Our target was an autotransporter from Solirubrobacterales, or possibly one domain of it: MATSSATATGRDRPVKEHVDLVLVKKSGMTKFEHKGRATGTVAGTVRSRITLTHSVVLKGTVTITTAAGAVRMTVDGRARSLGLRTKFTGKATIAGGTGRYAKATGVGRFTGVVNRDTWHATIDATGTYRY

We started from an antibody Fv with these heavy and light variable domains: VH: EVQLQQSGPELVQPGASVKISCKTSGYTFTDYSVHWVKQSHGKSLEWIGGIIVKNEVISYKQSFKDKATLTVDKSSSTAYMELNSLTSEDSAVYYCATQKLRYWGQGTLVTVSA VL: DILLTQSPAILSVSPGERVSFSCRASQSILTLLHWFQQRINGSPRLLIEYATTLMSGIPSRFSGSGSGTDFTLTINSVESEDIADYYCQQTFSEPYTFGSGTKLEIK

Predicted starting complex, target first:
Amino acid sequence: MATSSATATGRDRPVKEHVDLVLVKKSGMTKFEHKGRATGTVAGTVRSRITLTHSVVLKGTVTITTAAGAVRMTVDGRARSLGLRTKFTGKATIAGGTGRYAKATGVGRFTGVVNRDTWHATIDATGTYRY
Amino acid sequence: EVQLQQSGPELVQPGASVKISCKTSGYTFTDYSVHWVKQSHGKSLEWIGGIIVKNEVISYKQSFKDKATLTVDKSSSTAYMELNSLTSEDSAVYYCATQKLRYWGQGTLVTVSA
Amino acid sequence: DILLTQSPAILSVSPGERVSFSCRASQSILTLLHWFQQRINGSPRLLIEYATTLMSGIPSRFSGSGSGTDFTLTINSVESEDIADYYCQQTFSEPYTFGSGTKLEIK
């Protein structure tokens, strides 16, 4: 019985994530680095680097690091409101990984809320992946 | 009730330094930022910078980068701004404010003698 | 730096009149524009955030409008307690900047 130690079987798997992010570094209103924690399907520590254009368009990278390896994603999103709690929605795409996730692929969608006072964020994402 | 209580007026000589305190109460200090604003006599308001208390991430207006130093003491819920190398152009009222400028201190008058 | 131009510098009106304060930004700031009142010997008081959102405890005679580069604060029926300086402020980019202010006087 060949089980458990194998990586993904090549089937798409659902993913559901909740991420809490705290600002680590900021350059003006255009570049942001965060760290935090992901809970859900892929749980671990998180680092992100985000470029924000005109307070509306975000692009960047997000890495989740687990004991079994890391998953690196690109993200593209857009502000849907402007306020103290600013809502963003967008797409996340797996762009690489390490260890268990070295051959990972996947896509998802996210909704996030950014506090424009502290730049902390909470993110909820769903999607599919394989590895 | 959110309150910000600033330290009292300062009369100082050119070249000196001053450290203004801003003691906060009525909210969770580490959940918000503190900003500092300068108002010279008869003039508008000028943003100096802000500090995000939880991780002490600081932003300065460029002209204040070498003039002002922002710090916090989380145990006493107090924010500080130190102004160095004072000149007569630094004479002003200085305000602290929190929660994205929703709540303001009473202001601290700094007078640099001529 | 984003320049906020307030006009006029002084508004002189009678009690009960409608008054409008203008704030013009040197580039689009979307709706990231806020209005403050400062009475003599007082600290600034936030009236309106994000161009149009009236803060709790501020009388309903105050309102804000605009987006992009042109913003207006309006007092529908001026009262004597409204004698103050009024400032706009943007948070679209750092450094955050304030306008030069408009003084409201009552005739």
């Amino acid at each position: 019985m060949a089980t458990s130690s194998a990586t993904a079987t090549g089937r798409d798997r659902p993913v559901k994530e909740h991420v809490d992010l705290v600002l680590v570094k900021k350059s003006g209103m255009t570049k942001f680095e965060h760290k935090g924690r992901a809970t859900g399907t892929v749980a671990g520590t998180v680092r992100s680097r985000i470029t924000l254009t005109h307070s509306v368009v975000l692009k960047g990278t997000v890495t989740i690091t687990t004991a079994a390896g890391a998953v690196r994603m690109t993200v593209d999103g857009r502000a849907r409101s402007l306020g103290l709690r600013t809502k963003f929605t967008g797409k996340a795409t797996i762009a690489g990984g390490t260890g268990r996730y070295a051959k990972a692929t996947g896509v998802g969608r996210f909704t996030g809320v950014v506090n424009r006072d502290t730049w902390h964020a909470t993110i909820d994402a769903t999607g599919t992946y394989r590895y | 009730e959110v309150q910000l209580q600033q330290s009292g007026p300062e009369l100082v000589q050119p070249g000196a330094s001053v450290k203004i305190s801003c003691k906060t109460s009525g909210y969770t200090f580490t959940d918000y930022s503190v900003h500092w604003v300068k108002q010279s006599h008869g003039k508008s308001l000028e943003w100096i910078g802000g500090i995000i208390v939880k991780n002490e991430v600081i932003s300065y207006k460029q002209s204040f980068k070498d003039k002002a130093t922002l710090t916090v003491d989380k145990s006493s819920s107090t924010a500080y701004m130190e102004l160095n190398s004072l000149t007569s152009e630094d004479s002003a009222v200085y305000y602290c404010a929190t929660q994205k400028l929703r709540y303001w201190g009473q202001g601290t008058l700094v007078t640099v003698s001529a | 730096d984003i320049l906020l131009t307030q006009s006029p510098a002084i508004l002189s009106v009678s009690p009960g009149e409608r008054v409008s304060f203008s704030c013009r930004a040197s580039q689009s700031i979307l709706t990231l524009l806020h209005w403050f009142q400062q009475r003599i010997n007082g600290s600034p008081r936030l009236l309106i955030e994000y161009a149009t959102t009236l803060m709790s405890g501020i009388p309903s005679r105050f309102s804000g409008s605009g987006s992009g580069t042109d913003f207006t604060l309006t007092i529908n029926s001026v009262e004597s307690e409204d004698i103050a300086d009024y400032y706009c402020q943007q948070t679209f980019s750092e450094p955050y900047t304030f306008g030069s202010g408009t003084k409201l006087e009552i005739k």

The site spanned a strand running from V22 to K26, the nearby loop residues G28 and M29, and three further stretches: H54 to V56, L82 to L84, and R116 to H120. It mixed greasy side chains with charged ones. Target residues carry no prefix here, while binder residues are marked H: for heavy or L: for light and numbered sequentially along each chain. All the structures and outcomes you will meet were computed, and none was measured.

## Variant 1: L:T31L

We began in CDR-L1, where L:T31 only grazed the target's L82. Within the binder, the L:T31L change decreased the predicted affinity for the target. The leucine came no more firmly into contact with L82, so the extra hydrocarbon apparently bought nothing. The contacts alone did not explain the loss, and we kept the starting design.

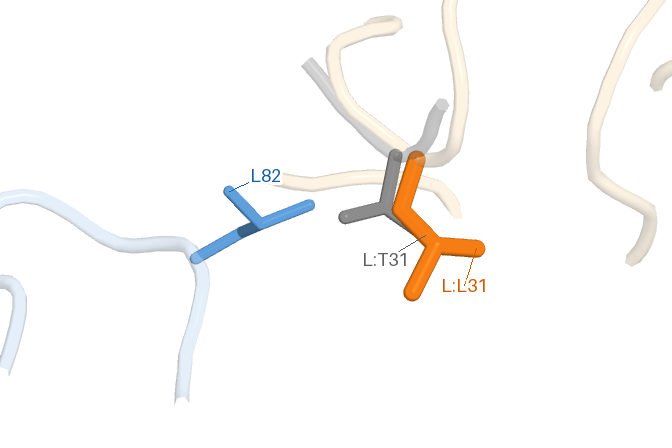
L:T31L is shown beside L82, with the old side chain in gray, the new one in orange and the target in blue. Throughout, dashed lines are the polar contacts of just the one model drawn; the text counts only contacts that most of the models share.

## Variant 2: L:L32G

Next door, L:L32 brushed S55, L82 and R116, and this change removed its side chain. Against the best design so far, predicted binding was about a tie. The glycine kept only a faint contact with L82, and L:Y50 lost its hydrogen bond to the backbone of L84. Neither the leucine nor that bond seemed essential at this stage. The change was not kept.

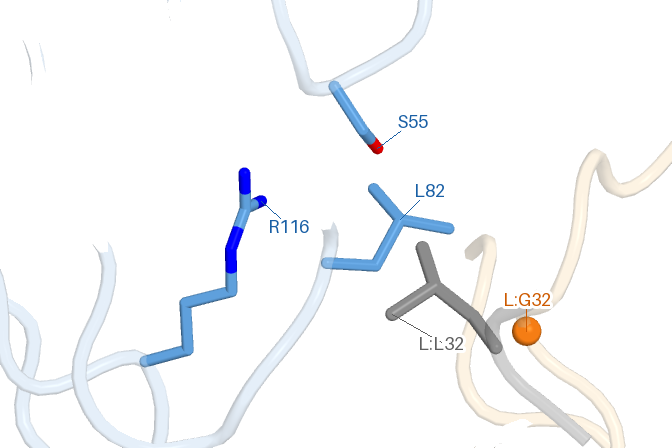
L:L32G is shown with the target's S55, L82 and R116.

## Variant 3: L:T31F

Now an aromatic ring replaced the threonine at the edge of L82. With L:T31F, the predicted affinity for the target fell sharply. The model could not place the phenylalanine reliably, so there were no contacts to interpret. Together with the leucine result, this suggested that the position tolerated hydrophobic bulk poorly. The threonine stayed.

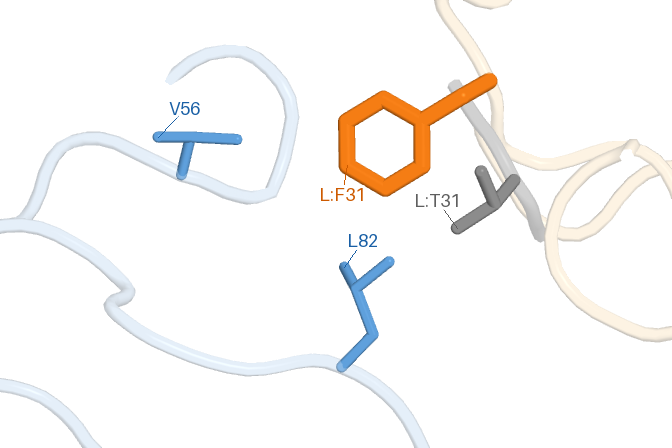
L:T31F is shown with the target's V56 and L82.

## Variant 4: H:S33N + L:L30V

H:S33, in CDR-H1, hydrogen-bonded to D117 through its side chain and its backbone, while L:L30 rested against L82. Bearing H:S33N + L:L30V, the binder was predicted to bind far less strongly.

The asparagine hydrogen-bonded to the side chain and backbone of D117 and pressed against D117 and T118. The valine still met L82, and H:K100 gained contact with L84. Those contacts did not account for such a drop. Crowding near D117 or poorer coverage of L82 might have contributed, but we could not separate the changes, and both were dropped.

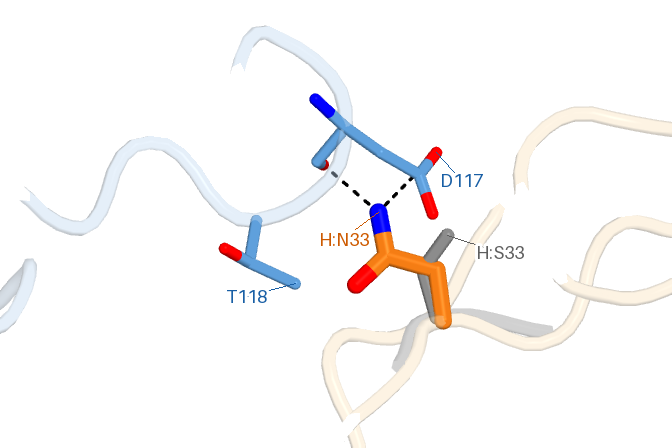
H:S33N is shown with the target's D117 and T118.

## Variant 5: H:N55T

In CDR-H2, H:N55 made a hydrogen bond to the backbone of L23. The predicted effect of H:N55T was favorable for binding. Threonine preserved that bond and also nestled against V22 and L23. Its hydroxyl and methyl groups probably suited a strand that offered polar backbone beside greasy side chains. This became the best design so far.

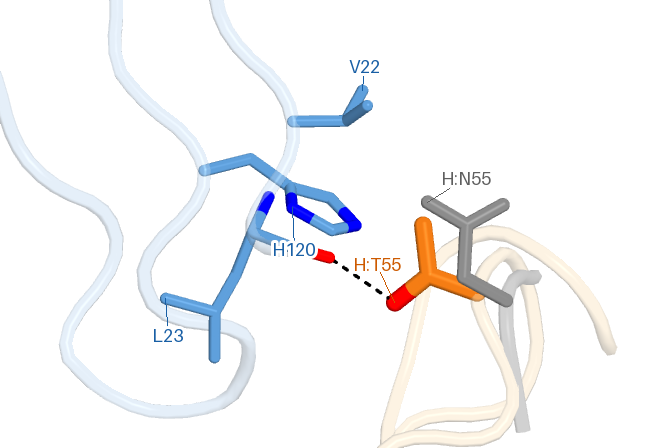
H:N55T is shown with the target's V22, L23 and H120.

## Variant 6: H:S33A

This change took away the serine hydroxyl that hydrogen-bonded to D117. H:S33A increased the binder's computed affinity for the target.

Alanine kept the backbone hydrogen bond and sat against D117. Elsewhere, the backbone of H:Q99 gained a hydrogen bond to D117, and H:R102 made contact with L84 as L:Y50 lost its packing there. A small nonpolar side chain may have let the aspartate settle better among the heavy-chain loops. We carried it forward with H:N55T.

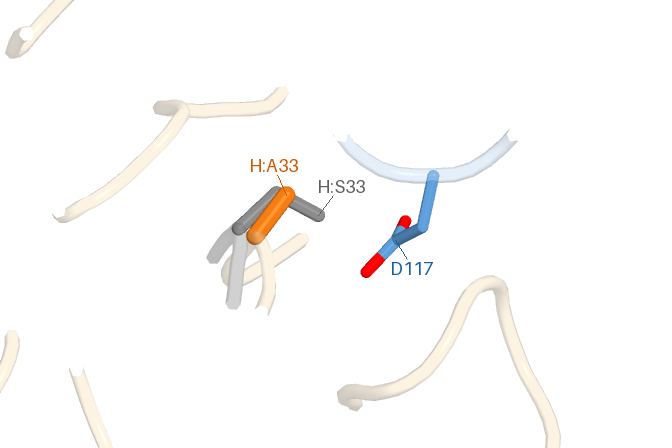
H:S33A is shown with the target's D117.

## Variant 7: H:Q99N + H:K100A

In CDR-H3, both H:Q99 and H:K100 hydrogen-bonded to D117 through their backbones. The lysine also lay against R116 and D117 and bonded to the backbone of R116. Comparing H:Q99N + H:K100A with the best design so far, the advantage in predicted binding went to the variant.

The asparagine only skimmed L84 and D117, whereas the alanine fitted against both and kept its backbone bond to D117. L:L32 now packed against R116. L:Y50 regained its packing with L84, and its hydrogen bond moved from the backbone of L84 to that of G83. H:A33 lost its backbone bond to D117, and H:R102 loosened from L84.

Removing a positive charge near R116 may have relieved repulsion, though neither change was tested alone. Both were carried forward.

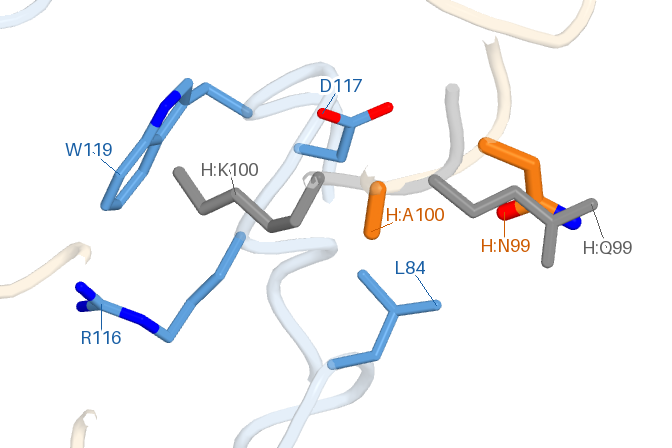
H:Q99N + H:K100A is shown with the target's L84, R116, D117 and W119.

## Variant 8: H:A33V + L:Y96R

H:A33 sat against D117, and L:Y96, in CDR-L3, against M29. With H:A33V + L:Y96R, predicted affinity stayed roughly where it was.

The valine reached T118 as well as D117. The arginine retained M29 and formed a salt bridge with D117, while L:F92 gained contact with S55. However, L:L32 and L:Y50 lost their packing with R116, and L:Y50 lost its bond to G83. Gains and losses may have canceled, and neither change was kept.

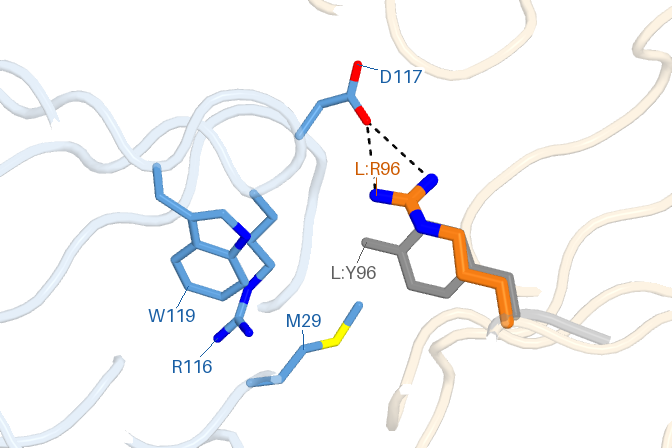
L:Y96R is shown with the target's M29, R116, D117 and W119.

## Variant 9: H:K54T + L:L32E

H:K54 lightly touched V22 and H120, while L:L32 by now lay against L82 and R116. Bearing H:K54T + L:L32E, the binder was expected to bind less strongly.

The threonine only grazed H120. The glutamate made a hydrogen bond to S55 and a salt bridge with R116, but gave up the packing with L82. R116 also lost its contact with L:Y50 and its hydrogen bond to the backbone of L:T91. The salt bridge may have drawn the arginine away from those partners, although H:K54T could also have been responsible. We dropped both changes.

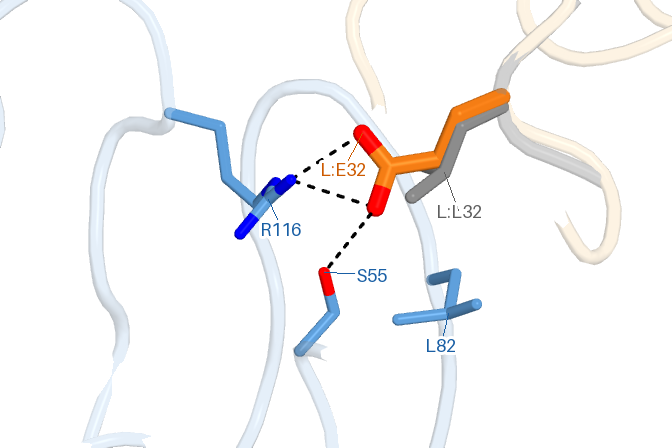
L:L32E is shown with the target's S55, L82 and R116.

## Variant 10: H:D31A

H:D31, in CDR-H1, made only glancing contact with T118. The computed effect of H:D31A was about neutral for binding. Alanine was equally peripheral, suggesting that the charge here mattered little. The aspartate stayed.

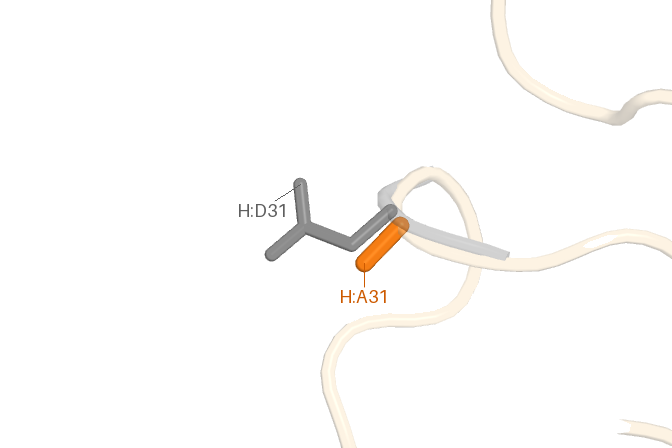
H:D31A is shown with no target residue near enough to be drawn.

## Variant 11: L:L32I

Here an isomer replaced the leucine lying against L82 and R116. L:L32I did not appreciably alter the predicted affinity. Isoleucine kept both contacts, and L:Y50 gained a hydrogen bond to R116. Since glycine had also tied in the starting design, the exact shape here seemed unimportant. We kept the leucine.

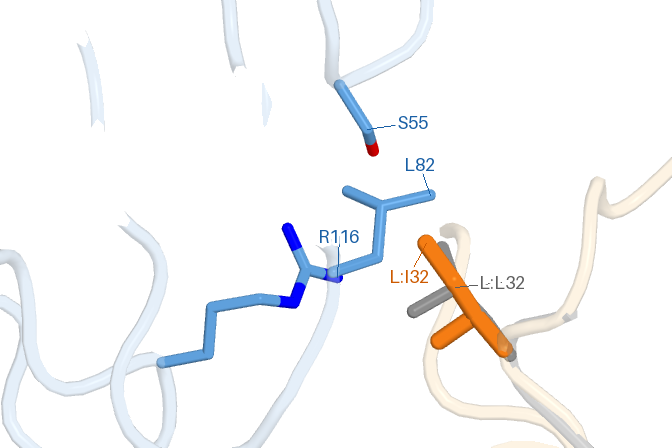
L:L32I is shown with the target's S55, L82 and R116.

## Variant 12: L:S93R

L:S93, in CDR-L3, just brushed M29. Between L:S93R and the best design so far, modelled binding was essentially a tie. The arginine likewise only brushed M29, apparently finding no partner for its charge, and was not kept.

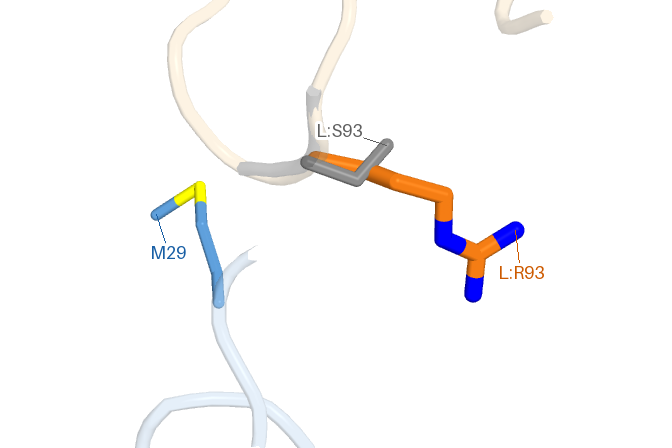
L:S93R is shown with the target's M29.

## Variant 13: L:Y50F

L:Y50, in CDR-L2, lay across L82, G83, L84 and R116 and hydrogen-bonded to the backbone of G83. With L:Y50F, predicted affinity held about steady. Phenylalanine lost that bond and the R116 contact but still covered L82 through L84. The ring therefore probably mattered more than the hydroxyl. The tyrosine stayed.

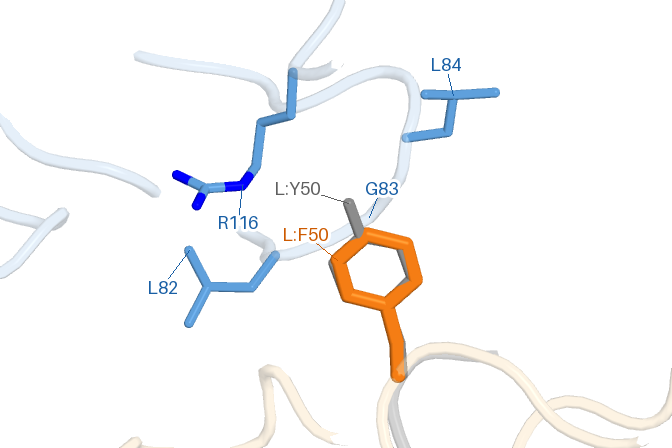
L:Y50F is shown with the target's L82, G83, L84 and R116.

## Variant 14: H:N99K + H:R102K

H:N99 skimmed L84 and D117, and H:R102 skimmed L84. Bearing H:N99K + H:R102K, the binder was predicted to bind with much the same strength. H:K99 grazed D117 without forming a salt bridge, and H:K102 had no consistent target contact. Both side chains seemed marginal to the interface, and neither change was kept.

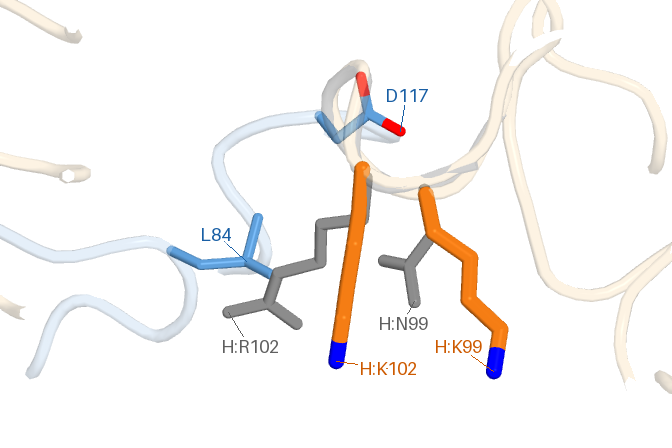
H:N99K + H:R102K is shown with the target's L84 and D117.

## The final design and its interface

The best design overall was variant 7, which carried H:S33A + H:N55T + H:Q99N + H:K100A. Its predicted binding was far better than that of the starting design, and its interface was modelled with confidence.

Its sequences were: VH: EVQLQQSGPELVQPGASVKISCKTSGYTFTDYAVHWVKQSHGKSLEWIGGIIVKTEVISYKQSFKDKATLTVDKSSSTAYMELNSLTSEDSAVYYCATNALRYWGQGTLVTVSA VL: DILLTQSPAILSVSPGERVSFSCRASQSILTLLHWFQQRINGSPRLLIEYATTLMSGIPSRFSGSGSGTDFTLTINSVESEDIADYYCQQTFSEPYTFGSGTKLEIK

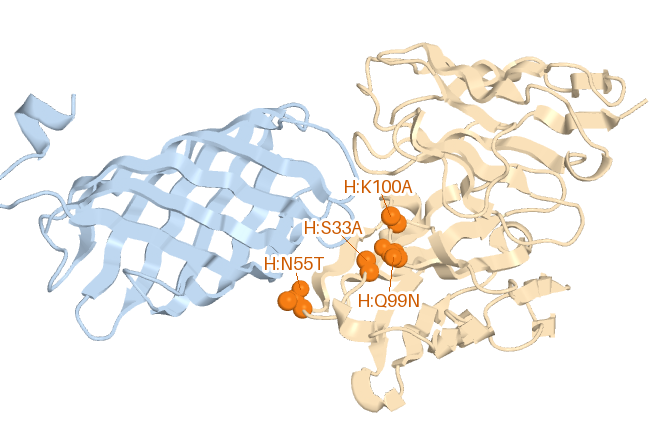
The whole final complex is shown with the target in pale blue, the binder in pale orange and the changed side chains as orange spheres.

So what did this target want? Around D117, the predictions favored small side chains, with alanine at H:33 and, as part of a paired change, at H:100. Hydrogen bonds to the aspartate came from H:H35 and the backbone of H:A100. Along the V22 to V24 strand, they favored threonine at H:55, combining a hydrogen bond with nonpolar contact. At L:50, either aromatic ring served to cover L82 through L84.

Other contacts were present but never tested in isolation. H:V57 met L23 and V24, H:I52 met T118, L:L30 met L82, L:F92 met H54 and L:Y96 met M29. H:S59 and L:E94 gave K26 polar and acidic partners, and the backbone of L:T91 held R116.

The predictions argued against bulky hydrophobic residues at L:31 and, less directly, against lysine at H:100 beside R116. They also counseled caution with the pairs H:S33N + L:L30V and H:K54T + L:L32E. Finally, variants that added a salt bridge while displacing existing contacts brought no predicted gain, so the predictions favored a close fit around R116 and D117 over extra charge pairs.